Scientist: Which surface of the putative tyrosine-protein phosphatase OCA1 does this 79-residue minibinder cover?

The target sequence is MNYQNLIPPINFGYVEENLYRFGQPNELNFPFVEKLGIKTILWLALEEPNQKFLNFIDDQEIQFYHLGAGQNSSTDPITEETIVDSLNIILDVTKYPLAIVCNVGRHQTGTLVGCLRKLQGWNLSSIFDEYRRFAGPKVRLSNEQFIELFDTDLVSIPLDPPKWIYR

The starting binder is SDADFDERVARWLERFIRRIAVYFPDGIPPSWTEALKLNFVALVSELSEEGPVDPDGVLEFAGHQFLESAAIARDMANQ

Colleague: Its second and third helices cover the target's N-terminal loop, a patch around Phe12, Tyr14 and Phe32, and a basic region including Arg106, Arg133 and Lys138. Every structure and outcome here is computed, and none is measured.

Scientist: Take that binder as the template, our best design so far. Does Ala35Leu+Met76Ser undermine it?

Colleague: Yes, predicted binding weakens. Leu35, in helix 2, trades the target's Leu28 for Asn26 and Asn29. Ser76, in helix 3, hydrogen-bonds to the target's Lys35 backbone but gives up packing against Phe32 and Lys35. Crowding at 35 or lost nonpolar cover at 76 could be responsible.

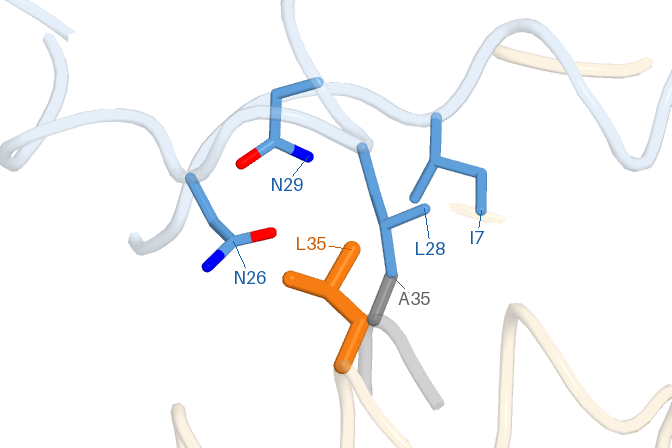
Ala35Leu near the target's Ile7, Asn26, Leu28 and Asn29, with the old side chain gray, the new one orange and target residues blue. Throughout, dashed lines are the polar contacts of just the one model drawn; some don't hold up in repeat predictions, and the text doesn't count them.

Scientist: Does Glu50Met+Ile72Ser+Ala77Ile weaken predicted binding?

Colleague: It does. Met50, in helix 2, meets the target's Lys138 but loses the salt bridges to Arg106 and Arg140 and the hydrogen bond to His107. In helix 3, little Ser72 keeps the target's Phe12 but releases Tyr14 and Phe32. Ile77 adds contact with the target's Leu6, apparently too little to compensate.

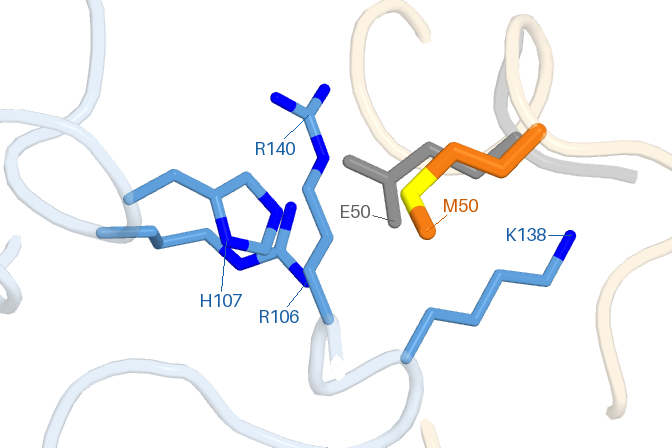
Glu50Met with the target's Arg106, His107, Lys138 and Arg140.

Scientist: Where does Pro29Ala+Glu50Asp fall: stronger, weaker or unchanged?

Colleague: Unchanged, as modelled. Ala29, in a loop, leaves the target's Gln4. The shorter Asp50 loses the target's Arg106 and His107 but still pairs with Arg140 and touches Lys138, so keeping the charge may suffice.

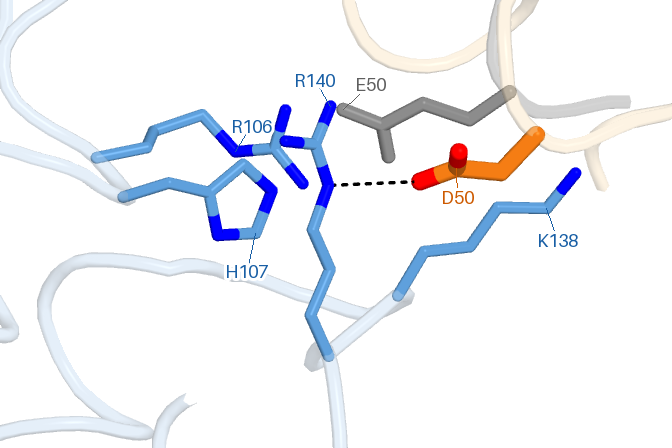
Glu50Asp with the target's Arg106, His107, Lys138 and Arg140.

Scientist: True or false: Ser31Asn+Ser69Asp would favor binding.

Colleague: True in the prediction, and it becomes the template. Asn31, in helix 2, keeps the hydrogen bond to the target's Gln4 backbone and also reaches Ile7, which may explain the gain. Asp69, in helix 3, rests on the target's Pro8 as serine did, while the binder's Gln65 lets go of the target's Asn11.

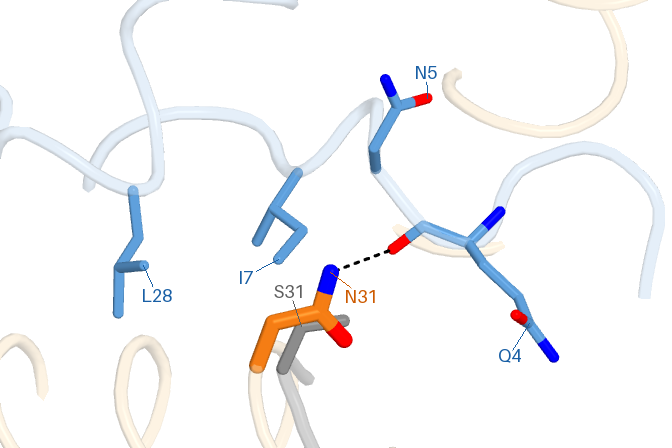
Ser31Asn with the target's Gln4, Asn5, Ile7 and Leu28.

Scientist: Is Phe24Leu+Pro52Ala+Glu68Leu predicted to strengthen or weaken binding?

Colleague: To weaken it greatly, with no reliable placement of the binder. In the template, loop residue Phe24 touches the target's Met1, the backbone of loop residue Pro52 hydrogen-bonds to Lys138, and Glu68 in helix 3 pairs with Arg133. Lost charge or a looser loop might matter, but the causes can't be separated.

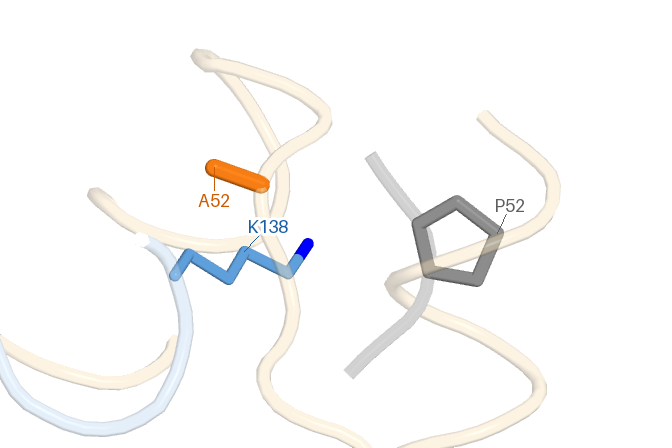
Pro52Ala, laid onto the template's pose, beside the target's Lys138.

Scientist: How would you classify Val9Leu+Asn39Asp for expected affinity?

Colleague: Neutral. Position 9, in helix 1, makes no lasting target contact either way. Asp39, in helix 2, stays against the target's Ile10 but drops the hydrogen bond to Asn26, which therefore seems dispensable.

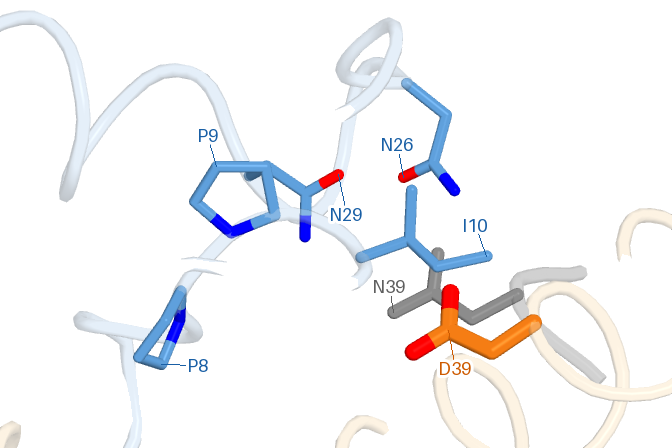
Asn39Asp near the target's Pro8, Ile10 and Asn26.

Scientist: Does Trp12Arg+Asp69Ser undermine the template?

Colleague: No, it keeps pace in the prediction. Position 12, in helix 1, stays off the interface, and Ser69 still meets the target's Pro8. Since serine returns without evident cost, Asn31 is the likelier source of the earlier gain.

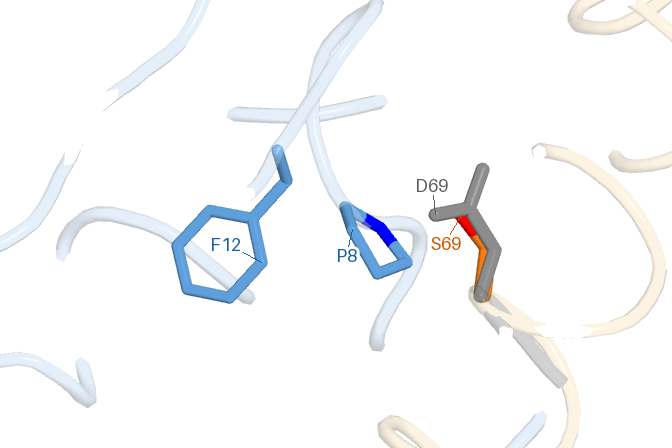
Asp69Ser with the target's Pro8 and Phe12.

Scientist: Does Ala42Arg+Glu46Leu weaken binding?

Colleague: No, modelled binding looks unaffected. In helix 2, Ala42 only grazes the target, whereas the long Arg42 hydrogen-bonds to its Gln24 and Asn103. Leu46 keeps the target's Val104 but forfeits the salt bridge to Arg106. Gains and losses may cancel.

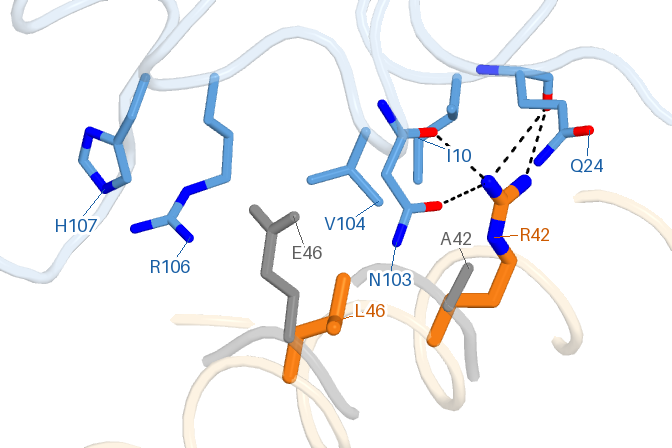
Ala42Arg+Glu46Leu near the target's Gln24, Asn103, Val104 and Arg106.

Scientist: Stronger, weaker or no change for Asn31His+Glu34Met+Gly57Trp?

Colleague: A much weaker binder is predicted. His31 swaps the target's Gln4 backbone and Ile7 for a hydrogen bond to Asn5. Met34, in helix 2, keeps the target's Leu28. Trp57, in helix 3, presses on the target's Pro137, and the binder's Leu47 loses the neighboring Lys138. Either new ring might disturb the fit.

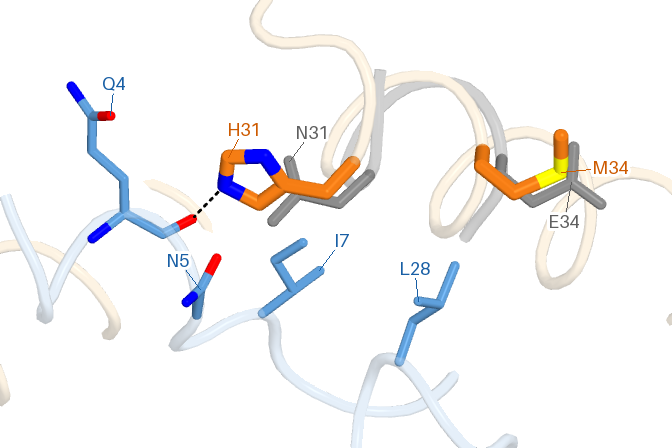
Asn31His+Glu34Met with the target's Gln4, Asn5, Ile7 and Leu28.

Scientist: Would it be true to say Asn39Val+Val58Phe+Arg74Asp favors binding?

Colleague: No, binding is expected to hold level. Val39 keeps the target's Ile10 without bonding to Asn26. In helix 3, Phe58 only brushes the target's Pro137, as valine did, and Asp74 leaves Tyr3. These positions seem tolerant.

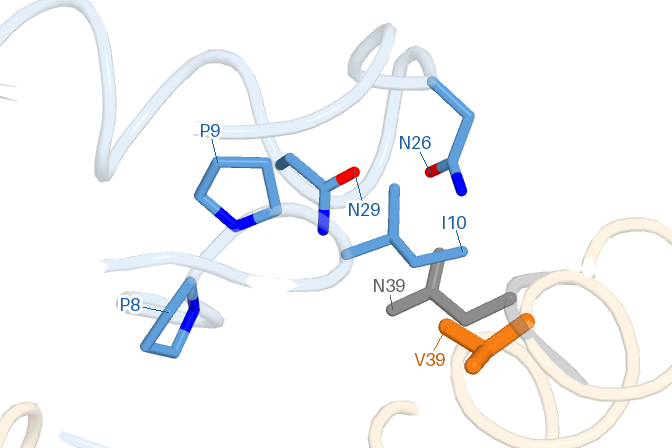
Asn39Val near the target's Pro8, Ile10 and Asn26.

Scientist: Does Val53Trp+Gly57Leu strengthen or weaken binding?

Colleague: Neither; predicted binding stays about the same. Loop position 53 still only skims the target's Lys138. Leu57 settles on the target's Pro137, which glycine hardly reached, so there is room here but no evident reward.

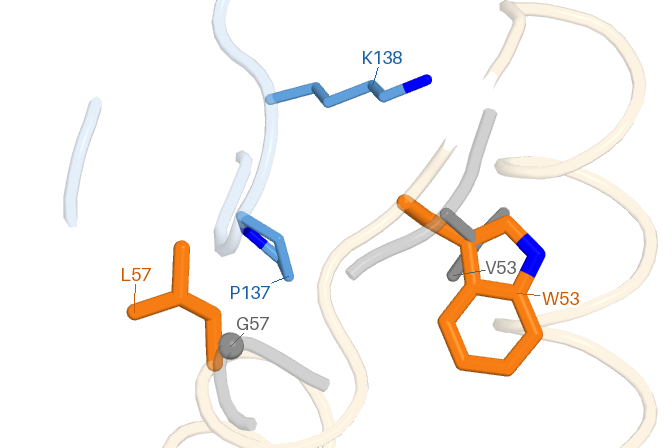
Val53Trp+Gly57Leu beside the target's Pro137 and Lys138.

Scientist: Is Phe61Leu+Glu68Thr+Met76Glu expected to enhance affinity, reduce it or be neutral?

Colleague: To reduce it sharply. Along helix 3, Leu61 keeps the target's Gly136 and Pro137 but loses Phe134, and Thr68 abandons the Arg133 salt bridge. Glu76 bonds to the target's Lys35 backbone but loses Leu6 and sets a charge against Phe32. Each could hurt, and this is another steep fall involving Glu68.

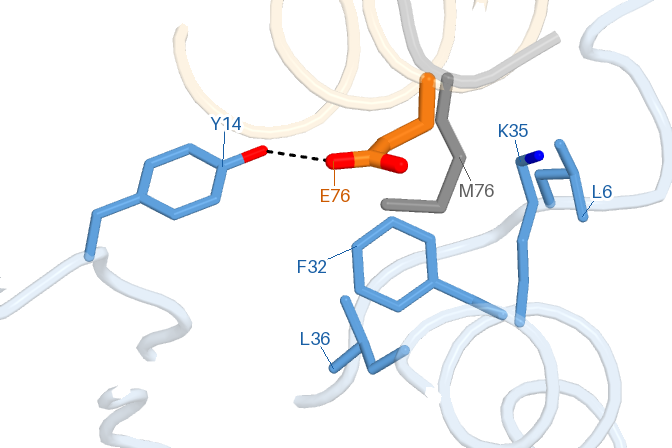
Met76Glu near the target's Leu6, Phe32 and Lys35.

Scientist: Does Asn31Tyr+Arg74Trp undermine what the template does well?

Colleague: Yes, by the prediction. Trp74 lies against the target's Tyr3 as arginine did. Tyr31 touches the target's Asn5 and Ile7 but, like histidine, loses the Gln4 backbone bond, suggesting that this spot suits a small polar side chain.

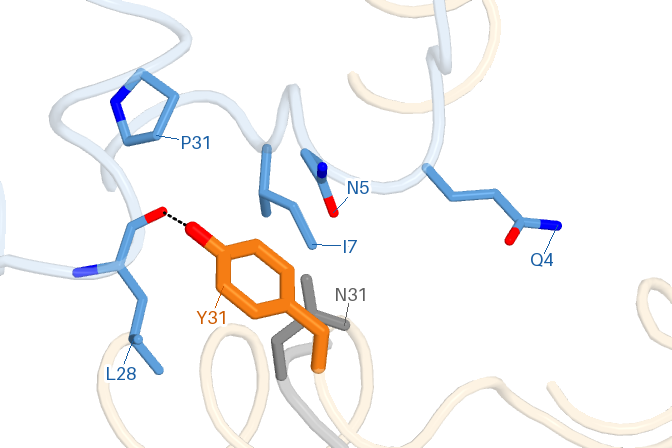
Asn31Tyr with the target's Gln4, Asn5 and Ile7.

Scientist: Does Ala70Gly+Ile72Val weaken binding?

Colleague: Yes, as computed, though the contacts don't clearly say why. Gly70 loses only a glancing touch on the target's Tyr3, and Val72 keeps Phe12, Tyr14 and Phe32 while adding Pro8. Glycine may loosen helix 3, or valine may fill the patch less snugly.

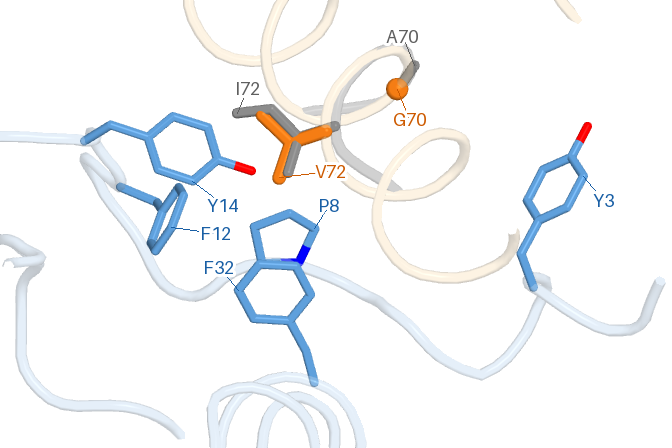
Ala70Gly+Ile72Val with the target's Tyr3, Pro8, Phe12, Tyr14 and Phe32.

Scientist: Which bin for Asn39Asp+Leu43Pro: stronger, weaker or no change?

Colleague: Far weaker in the prediction, with no trustworthy bound arrangement. The template's Leu43 only grazes the target's Ile10, Val104 and Arg106. Asp39 was tolerated earlier, so I suspect proline, which lacks the backbone hydrogen that helix 2 needs.

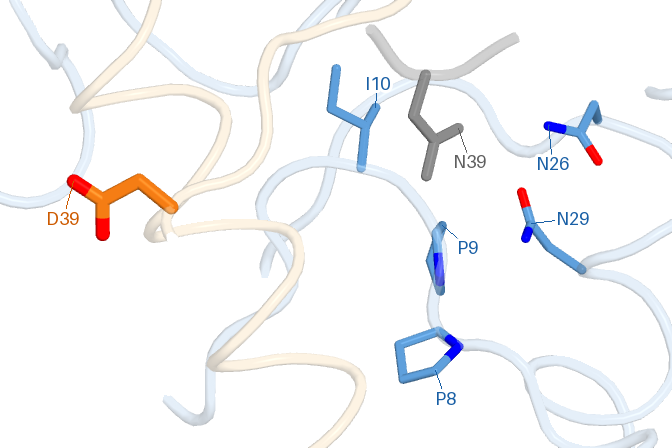
Asn39Asp, laid onto the template's pose, near the target's Ile10 and Asn26.

Scientist: True or false: Leu13Glu+Asn39Asp+Met76Leu would favor binding.

Colleague: True, as predicted, and it becomes the template. Position 13, in helix 1, remains off the interface, and Asp39 again keeps the target's Ile10 without Asn26. Leu76 releases the target's Leu6 but covers Phe32 and Lys35, staying nonpolar where serine and glutamate did not. Elsewhere, the binder's Tyr23 gains a backbone hydrogen bond to the target's Tyr3. No single replacement can claim the credit.

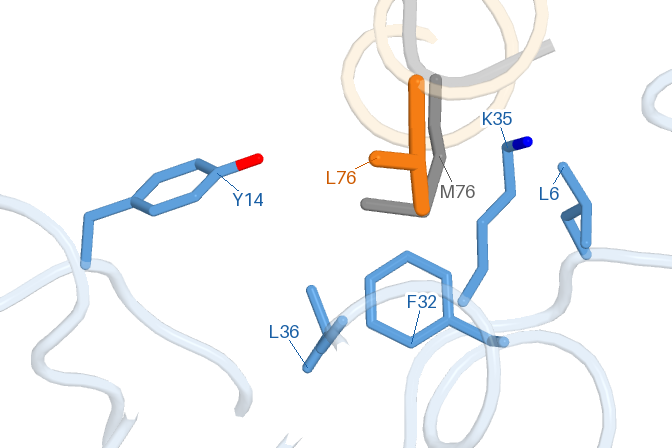
Met76Leu near the target's Leu6, Phe32 and Lys35.

Scientist: Which design comes out best overall?

Colleague: That one, carrying Leu13Glu+Ser31Asn+Asn39Asp+Ser69Asp+Met76Leu. It is predicted to bind far better than the start, with a confidently modelled interface.

Its sequence is SDADFDERVARWEERFIRRIAVYFPDGIPPNWTEALKLDFVALVSELSEEGPVDPDGVLEFAGHQFLEDAAIARDLANQ

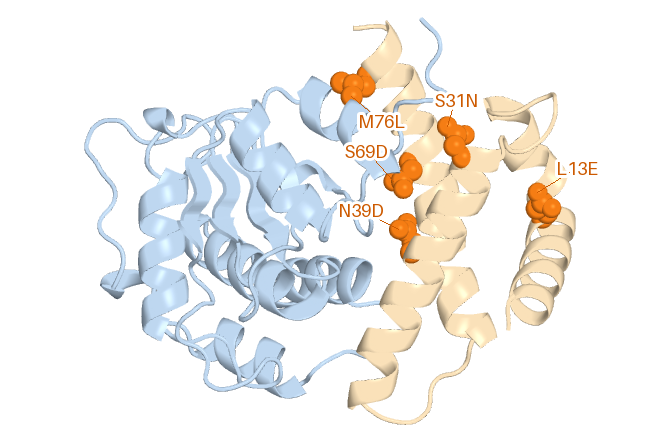
The final complex, with the target pale blue, the binder pale orange and side chains that differ from the start as orange spheres.

Scientist: So what does this target want from a binder?

Colleague: The predictions favor nonpolar Ile72 and Leu76 over the target's Phe32 patch, aromatic Phe61 against its Phe134 and Pro137, and acids at binder positions 50 and 68 facing its arginines. Along the target's N-terminal loop, they favor Asn31 bonding to the Gln4 backbone, beside the binder's Trp32, which was never varied. Binder positions 39 and 69 look permissive.

They disfavor rings at 31, smaller side chains at 72, polar ones at 76, losing the charge at 68, and proline or added glycine within the contacting helices. Because the replacements came in groups, each of these preferences is an inference.